User: Here are a target, an HTH cro/C1-type domain-containing protein, and a nanobody designed against it.

Target: MKNRIKEFRKKFAISQDYLAKKCDVSRQTINAIENDRYDPELKLAFKISKVFKKKVDDIFEYKAL

Starting nanobody: QVQLQESGGGLVQAGGSLRLSCAASGTISSFFAMGWYRQAPGKEREFVATIYSGGGTNYADSVKGRFTISRDNAKNTVYLQMNSLKPEDTAVYYCAVDSDDGPYYDDDFAYWGQGTQVTVSS

Folding the sequences together gives this model.
Amino acid sequence: MKNRIKEFRKKFAISQDYLAKKCDVSRQTINAIENDRYDPELKLAFKISKVFKKKVDDIFEYKAL
Amino acid sequence: QVQLQESGGGLVQAGGSLRLSCAASGTISSFFAMGWYRQAPGKEREFVATIYSGGGTNYADSVKGRFTISRDNAKNTVYLQMNSLKPEDTAVYYCAVDSDDGPYYDDDFAYWGQGTQVTVSS
């Protein structure tokens, strides 16, 4: 699933470690999601979006082809 | 354990400026973010601006270019400089602080101030 996590992390100067802490997941999980290697569960997608003060649709993009 | 003291609200003419301040006191090892929200009558509370511990800032689209958030880490104080004010900016403005200890949960984040009224007349 494509996402804008790295974009917003860099914009707001937020580390992967901090994002992981706020979302109650490992840094490895955040890194995997950020690099499109793992699709987050819906609850986790909302947690990530709350950290950035954005809607889920502002962060994550799903396109069925 | 954290107490927030807001100041700087008031009545101002459209096109004018106000500077809000929020001082955080109490025992907290560090803050992840400090910021401002607002609530107009009959509307839900909405995000205005946040400054993160790393110095990054985030603004609601409705205030970009007009409002500037800043922070004095030595005083644990956040400021909101509001320029080019519009009647639509009329609301109670709330300071909020999010600590960097522990996970984020619904209704388990951030300390909130009691709010300061900002009224922009046309």

How does the nanobody sit on the target?

Reply: It has no reliably predicted placement, so no starting contacts can be trusted. All structures and binding changes here are computational predictions rather than observations. Residues are numbered sequentially along each chain, not by an antibody scheme. Each mutant is built on and compared with the reference, the best design so far.

User: What does F32R do in CDR1?

Reply: F32R is predicted to bind worse. It trades an aromatic ring for a flexible, positively charged side chain, but neither version docks convincingly, so contacts cannot explain the drop. Phe32 stays.

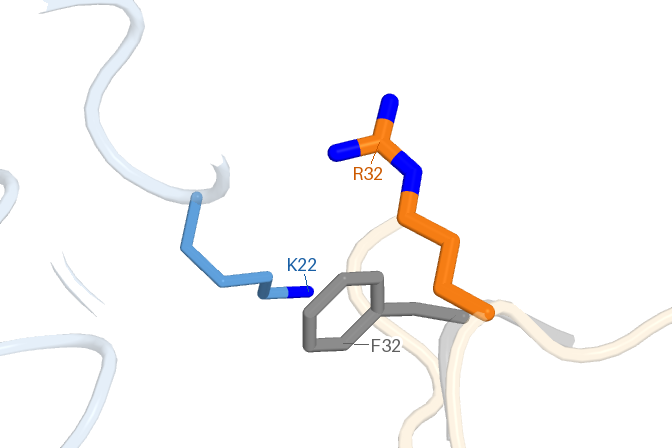
F32R near target Lys22, with the old binder laid onto the new pose, the old side chain in gray, the new in orange and target residues in blue. Dashes in these pictures mark polar contacts in a single prediction; the discussion ignores those that don't recur across predictions.

User: And N58M in CDR2?

Reply: This mutant ranks lower. Methionine gives up the hydrogen-bonding amide of asparagine, though with the pose still uncertain I cannot point to a lost partner. Asn58 is kept.

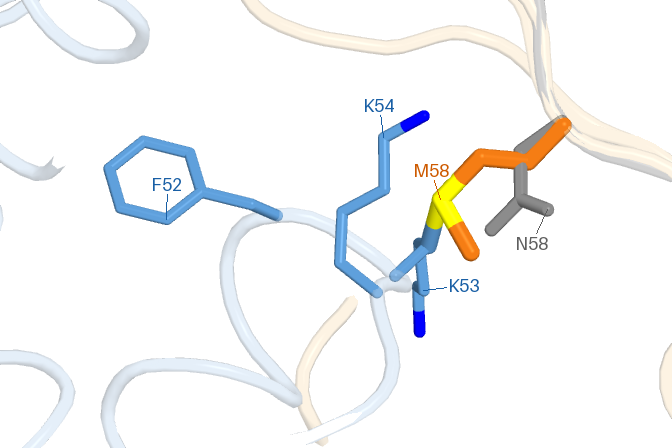
N58M with target Phe52, Lys53 and Lys54, the old binder laid onto the new pose.

User: What about Y52I together with D100F?

Reply: The pair is predicted to be deleterious. It removes a ring from CDR2 and replaces a charge with a ring in CDR3. No dependable pose emerges, and the two effects cannot be separated. Neither substitution is retained.

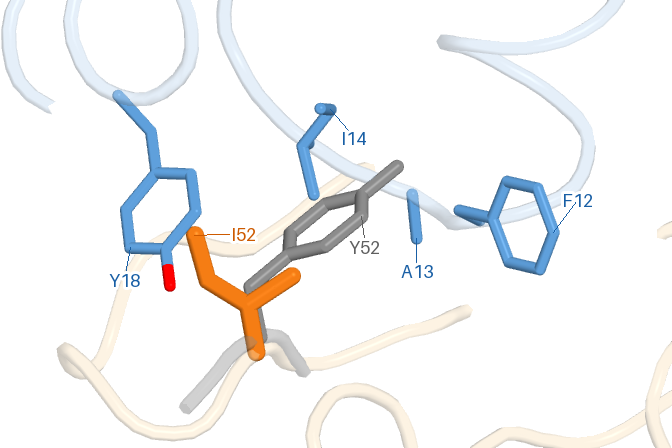
Y52I with target Phe12, Ala13, Ile14 and Tyr18, the old binder laid onto the new pose.

User: How does G102D fare in CDR3?

Reply: It is a poorer predicted binder. Aspartate adds negative charge and restricts the backbone more than glycine does, but the placement remains unresolved, leaving the cause open. The starting design is still the reference.

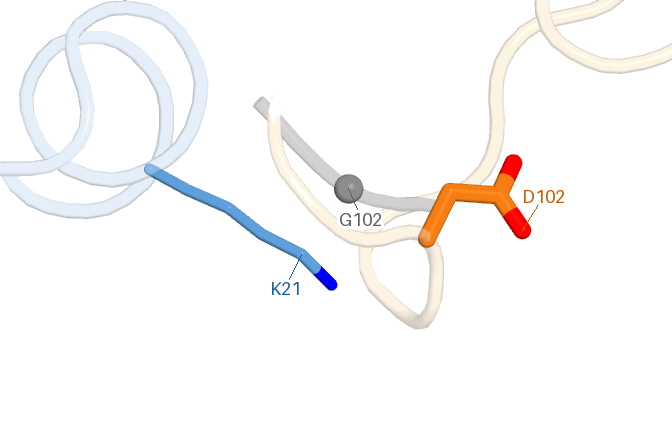
G102D beside target Lys21.

User: And D98E, in the same loop?

Reply: D98E is predicted to bind far more tightly. The nanobody now takes a definite pose, with its Glu98 forming a salt bridge to Lys53 in a target loop. Glutamate has the same charge as aspartate and is one methylene longer, so the extra reach plausibly lets the charges meet. This mutant becomes the reference.

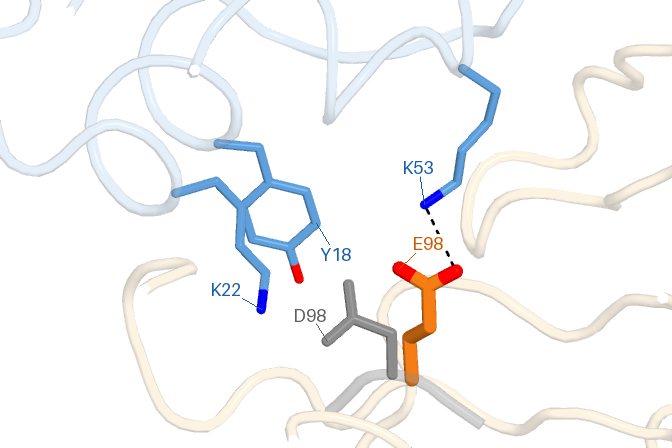
D98E with target Tyr18, Lys22 and Lys53.

User: What happens with G54I and D100W together?

Reply: The combination is predicted to be beneficial. In CDR2, Gly54 only grazes target Ala13, whereas Ile54 rests against target Ile14 and Tyr18. In CDR3, Asp100 lies against target Tyr18 and makes a salt bridge and a backbone hydrogen bond to target Lys21. Trp100 gives up those bonds, packs against target Tyr18, Lys21 and Lys22, and makes a backbone hydrogen bond to Lys22. The hydrocarbon stems of lysines can suit a broad ring.

Elsewhere, binder Phe32 gains a backbone hydrogen bond to target Tyr18, and binder Tyr52 settles against target Tyr18 and Val51. Binder Gly102 loses its backbone hydrogen bond to target Lys22, and binder Pro103 leaves target Lys22 and Asp24. The added nonpolar contact probably outweighs these losses, although this comparison cannot divide the credit. Both substitutions carry forward.

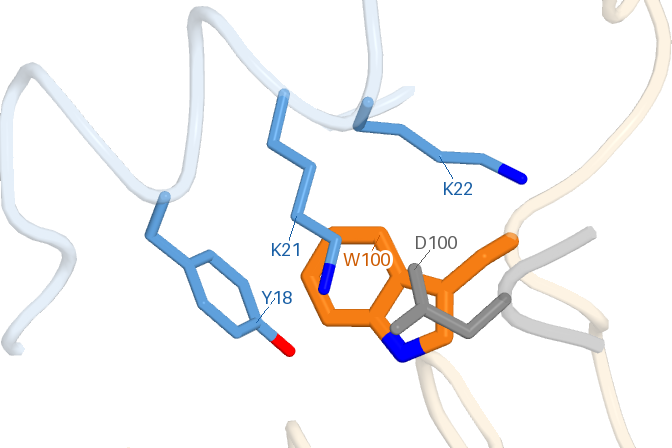
D100W with target Tyr18, Lys21 and Lys22, the old binder laid onto the new pose.

User: What about D106Q in CDR3?

Reply: It ranks higher. Neither aspartate nor glutamine holds a lasting contact with the target here, so the interface does not explain the gain. Removing a charge from this acidic loop might alter its preferred shape, but that is conjecture. Gln106 joins the reference.

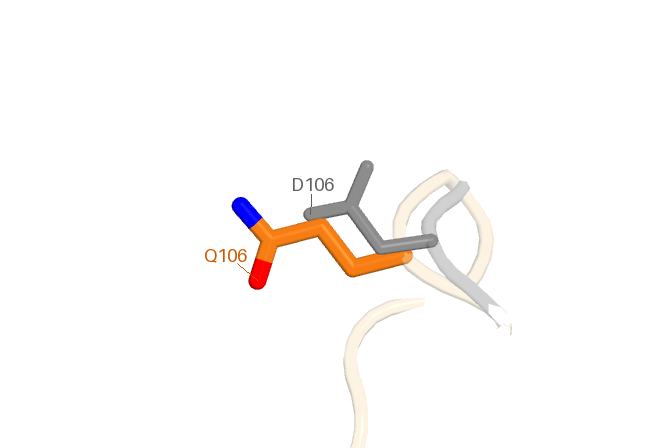
D106Q, with no target residue close enough to be drawn.

User: And Y52V in CDR2?

Reply: Y52V is predicted to bind much more weakly. The binder's Tyr52 nestles among target Phe12, Ile14, Tyr18 and Val51, and hydrogen-bonds to the backbone of Val51. With valine, the pose is no longer reliable. A short branched side chain probably cannot fill this hydrophobic patch, and it has no hydroxyl for the bond. That also fits the earlier mutant containing Y52I, though that one had a second substitution. Tyr52 stays.

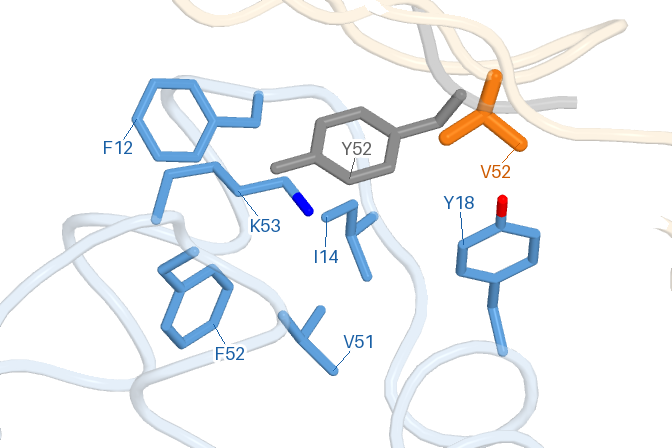
Y52V with target Phe12, Ile14, Tyr18 and Val51, the mutant laid onto the reference pose.

User: What does E98Q do?

Reply: It is predicted to be strongly deleterious. Glutamine is about the size of glutamate but cannot form the salt bridge to target Lys53, and the defined pose disappears. Aspartate offers the charge without the length and glutamine the length without the charge, which suggests this position needs both. Glu98 is kept.

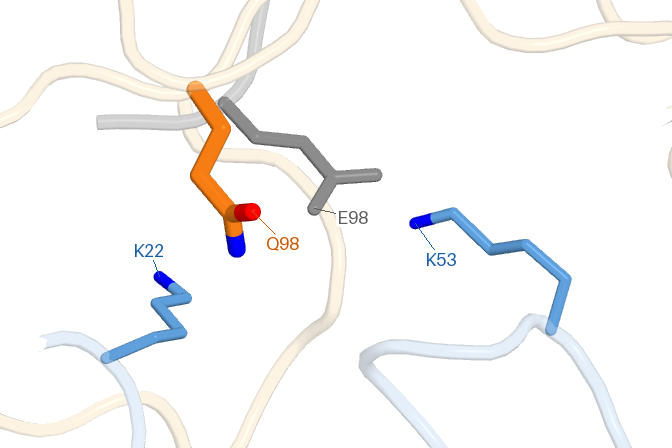
E98Q with target Lys22 and Lys53, the mutant laid onto the reference pose.

User: And I54G, which restores the starting residue?

Reply: This mutant ranks far lower. Ile54 packs against target Ile14 and Tyr18, while glycine merely brushes Tyr18. Binder Ser53 gains packing against that tyrosine, but binder Tyr52 loses its packing with target Tyr18 and Val51. Because only position 54 changes, this shows that isoleucine matters in the current reference, probably both through its own contacts and by helping to seat Tyr52. It remains in place.

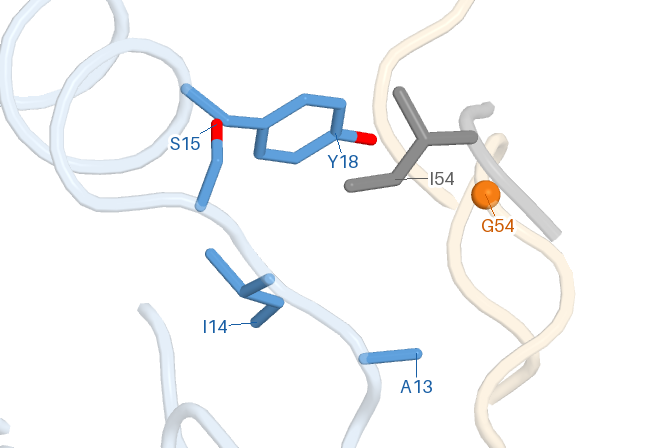
I54G with target Ala13, Ile14, Ser15 and Tyr18.

User: How about S53V with G102K?

Reply: Together they are predicted to be neutral. Binder Ser53 hydrogen-bonds to target Tyr18 through both backbone and side chain, and valine keeps only the backbone bond. At binder position 102, glancing contact with target Lys22 becomes a backbone hydrogen bond, and binder Tyr104 gains packing against target Val51. The gains and the loss may cancel, or each may be minor. The reference is unchanged.

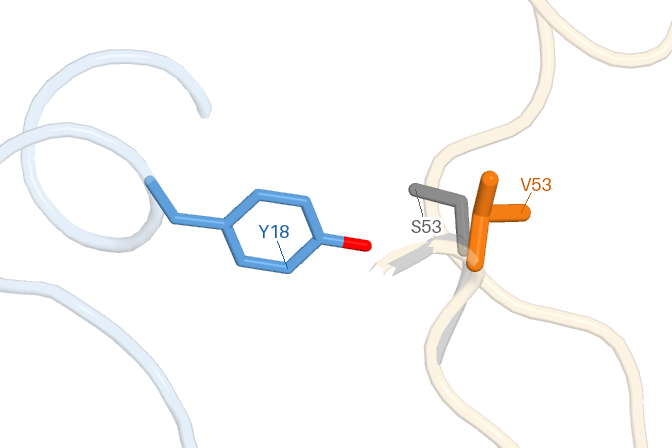
S53V beside target Tyr18.

User: What about Y105A in CDR3?

Reply: It ranks about the same. Binder Tyr105 leans on target Lys43, and alanine keeps no regular contact. Losing a whole ring with so little effect suggests that this contact is peripheral. With nothing gained, Tyr105 stays.

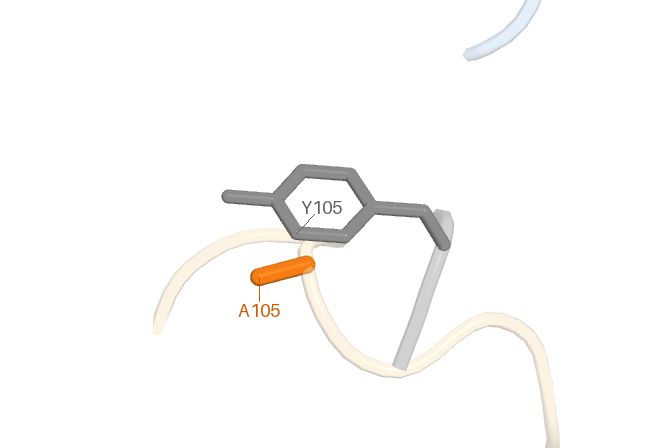
Y105A, the old binder laid onto the new pose, with no target residue close enough to be drawn.

User: And T50W with I54W, both in CDR2?

Reply: This is a much poorer predicted binder. In the reference, Thr50 packs against target Lys53, and Ile54 against target Ile14 and Tyr18. With tryptophan at both positions, no trustworthy pose remains. The large rings may crowd the interface, but either one could be responsible. Neither is adopted.

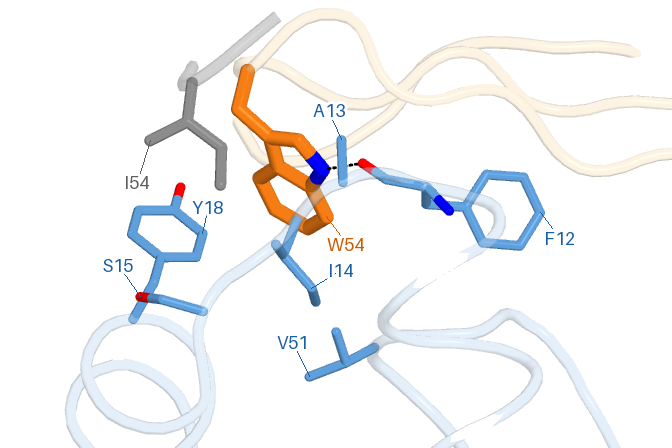
I54W with target Phe12, Ile14, Tyr18 and Val51.

User: What does Y104Q do in CDR3?

Reply: Predicted binding is essentially unchanged. Binder Tyr104 lies against target Lys47, and glutamine finds no consistent partner. Like its neighbor at position 105, this ring appears to contribute little. The reference keeps Tyr104.

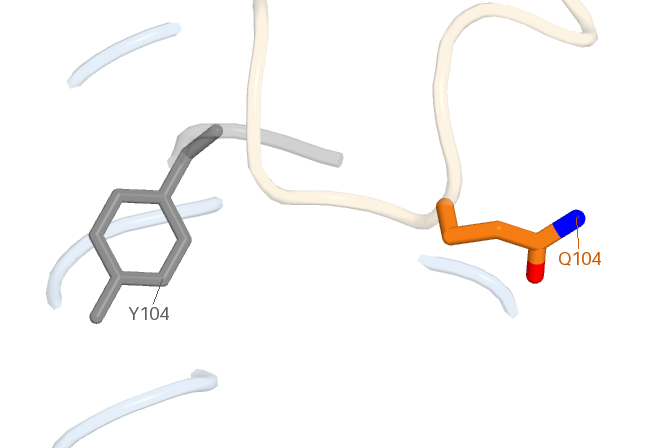
Y104Q, the old binder laid onto the new pose, with no target residue close enough to be drawn.

User: And T50Q?

Reply: T50Q is predicted to be neutral. Glutamine packs against target Lys53 as threonine does, although binder Tyr52 loses its packing against target Val51. The position seems to tolerate a longer, flexible polar side chain without profiting from it, so Thr50 is retained.

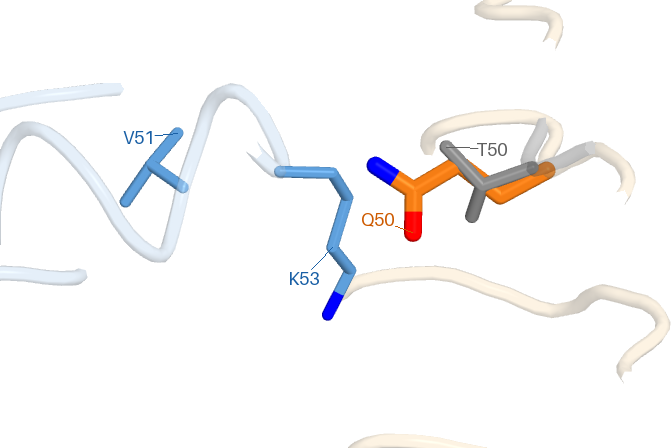
T50Q with target Val51 and Lys53.

User: What about F31Y in CDR1?

Reply: F31Y is predicted to bind better. It adds a hydroxyl to the ring, yet neither residue stays in contact with the target, so any explanation, such as an effect on loop shape, is a guess. Tyr31 enters the reference.

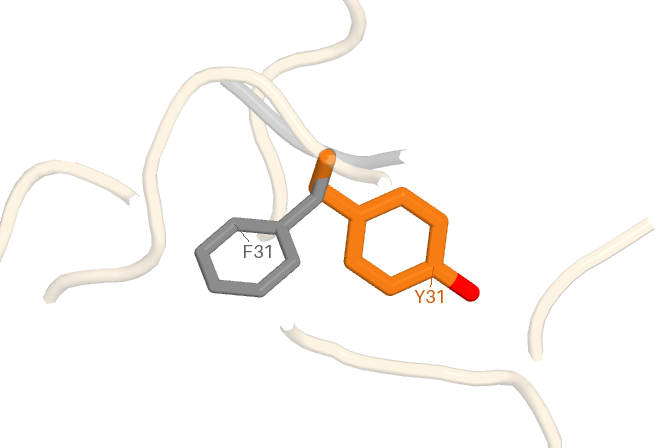
F31Y, with no target residue close enough to be drawn.

User: Which design comes out best overall?

Reply: The one carrying F31Y, G54I, D98E, D100W and D106Q. It ranks far higher than the starting design, and its interface is predicted with confidence.

Final nanobody: QVQLQESGGGLVQAGGSLRLSCAASGTISSYFAMGWYRQAPGKEREFVATIYSIGGTNYADSVKGRFTISRDNAKNTVYLQMNSLKPEDTAVYYCAVESWDGPYYQDDFAYWGQGTQVTVSS

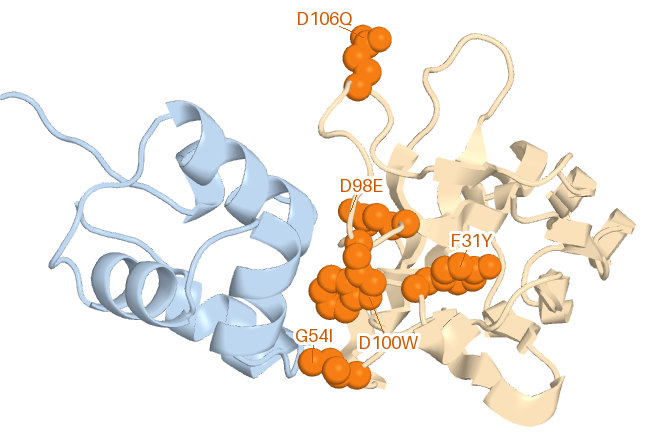
The whole final complex, with the target in pale blue, the binder in pale orange and side chains that differ from the start as orange spheres.

User: So what does this target want from a binder?

Reply: The predictions favor covering a hydrophobic patch, formed by target Phe12, Ile14, Tyr18 and Val51, while engaging the lysines around it. The best-supported binder positions are 52, 54 and 98. Position 52 suits tyrosine, which spans the patch and bonds to the target backbone. Position 54 suits a medium-sized hydrophobic side chain, isoleucine, against target Ile14 and Tyr18. Position 98 calls for glutamate, with the charge and reach to pair with target Lys53.

Around these, binder Trp100 covers target Tyr18, Lys21 and Lys22, though its benefit is never tested alone. Binder Phe32 packs against target Tyr18, Lys22 and Val51, and binder Asn58 touches target Phe12 and bonds to the backbone of target Phe52. Binder Asp108 forms a salt bridge with target Lys50, while framework Lys64 sits near the like-charged target Lys11, both untested. Tyr31 and Gln106 are favored without evident contacts, and the binder's rings at 104 and 105 each seem dispensable.

The predictions argue against shrinking binder position 52 or 54, shortening or neutralizing Glu98, and placing tryptophans at 50 and 54 together.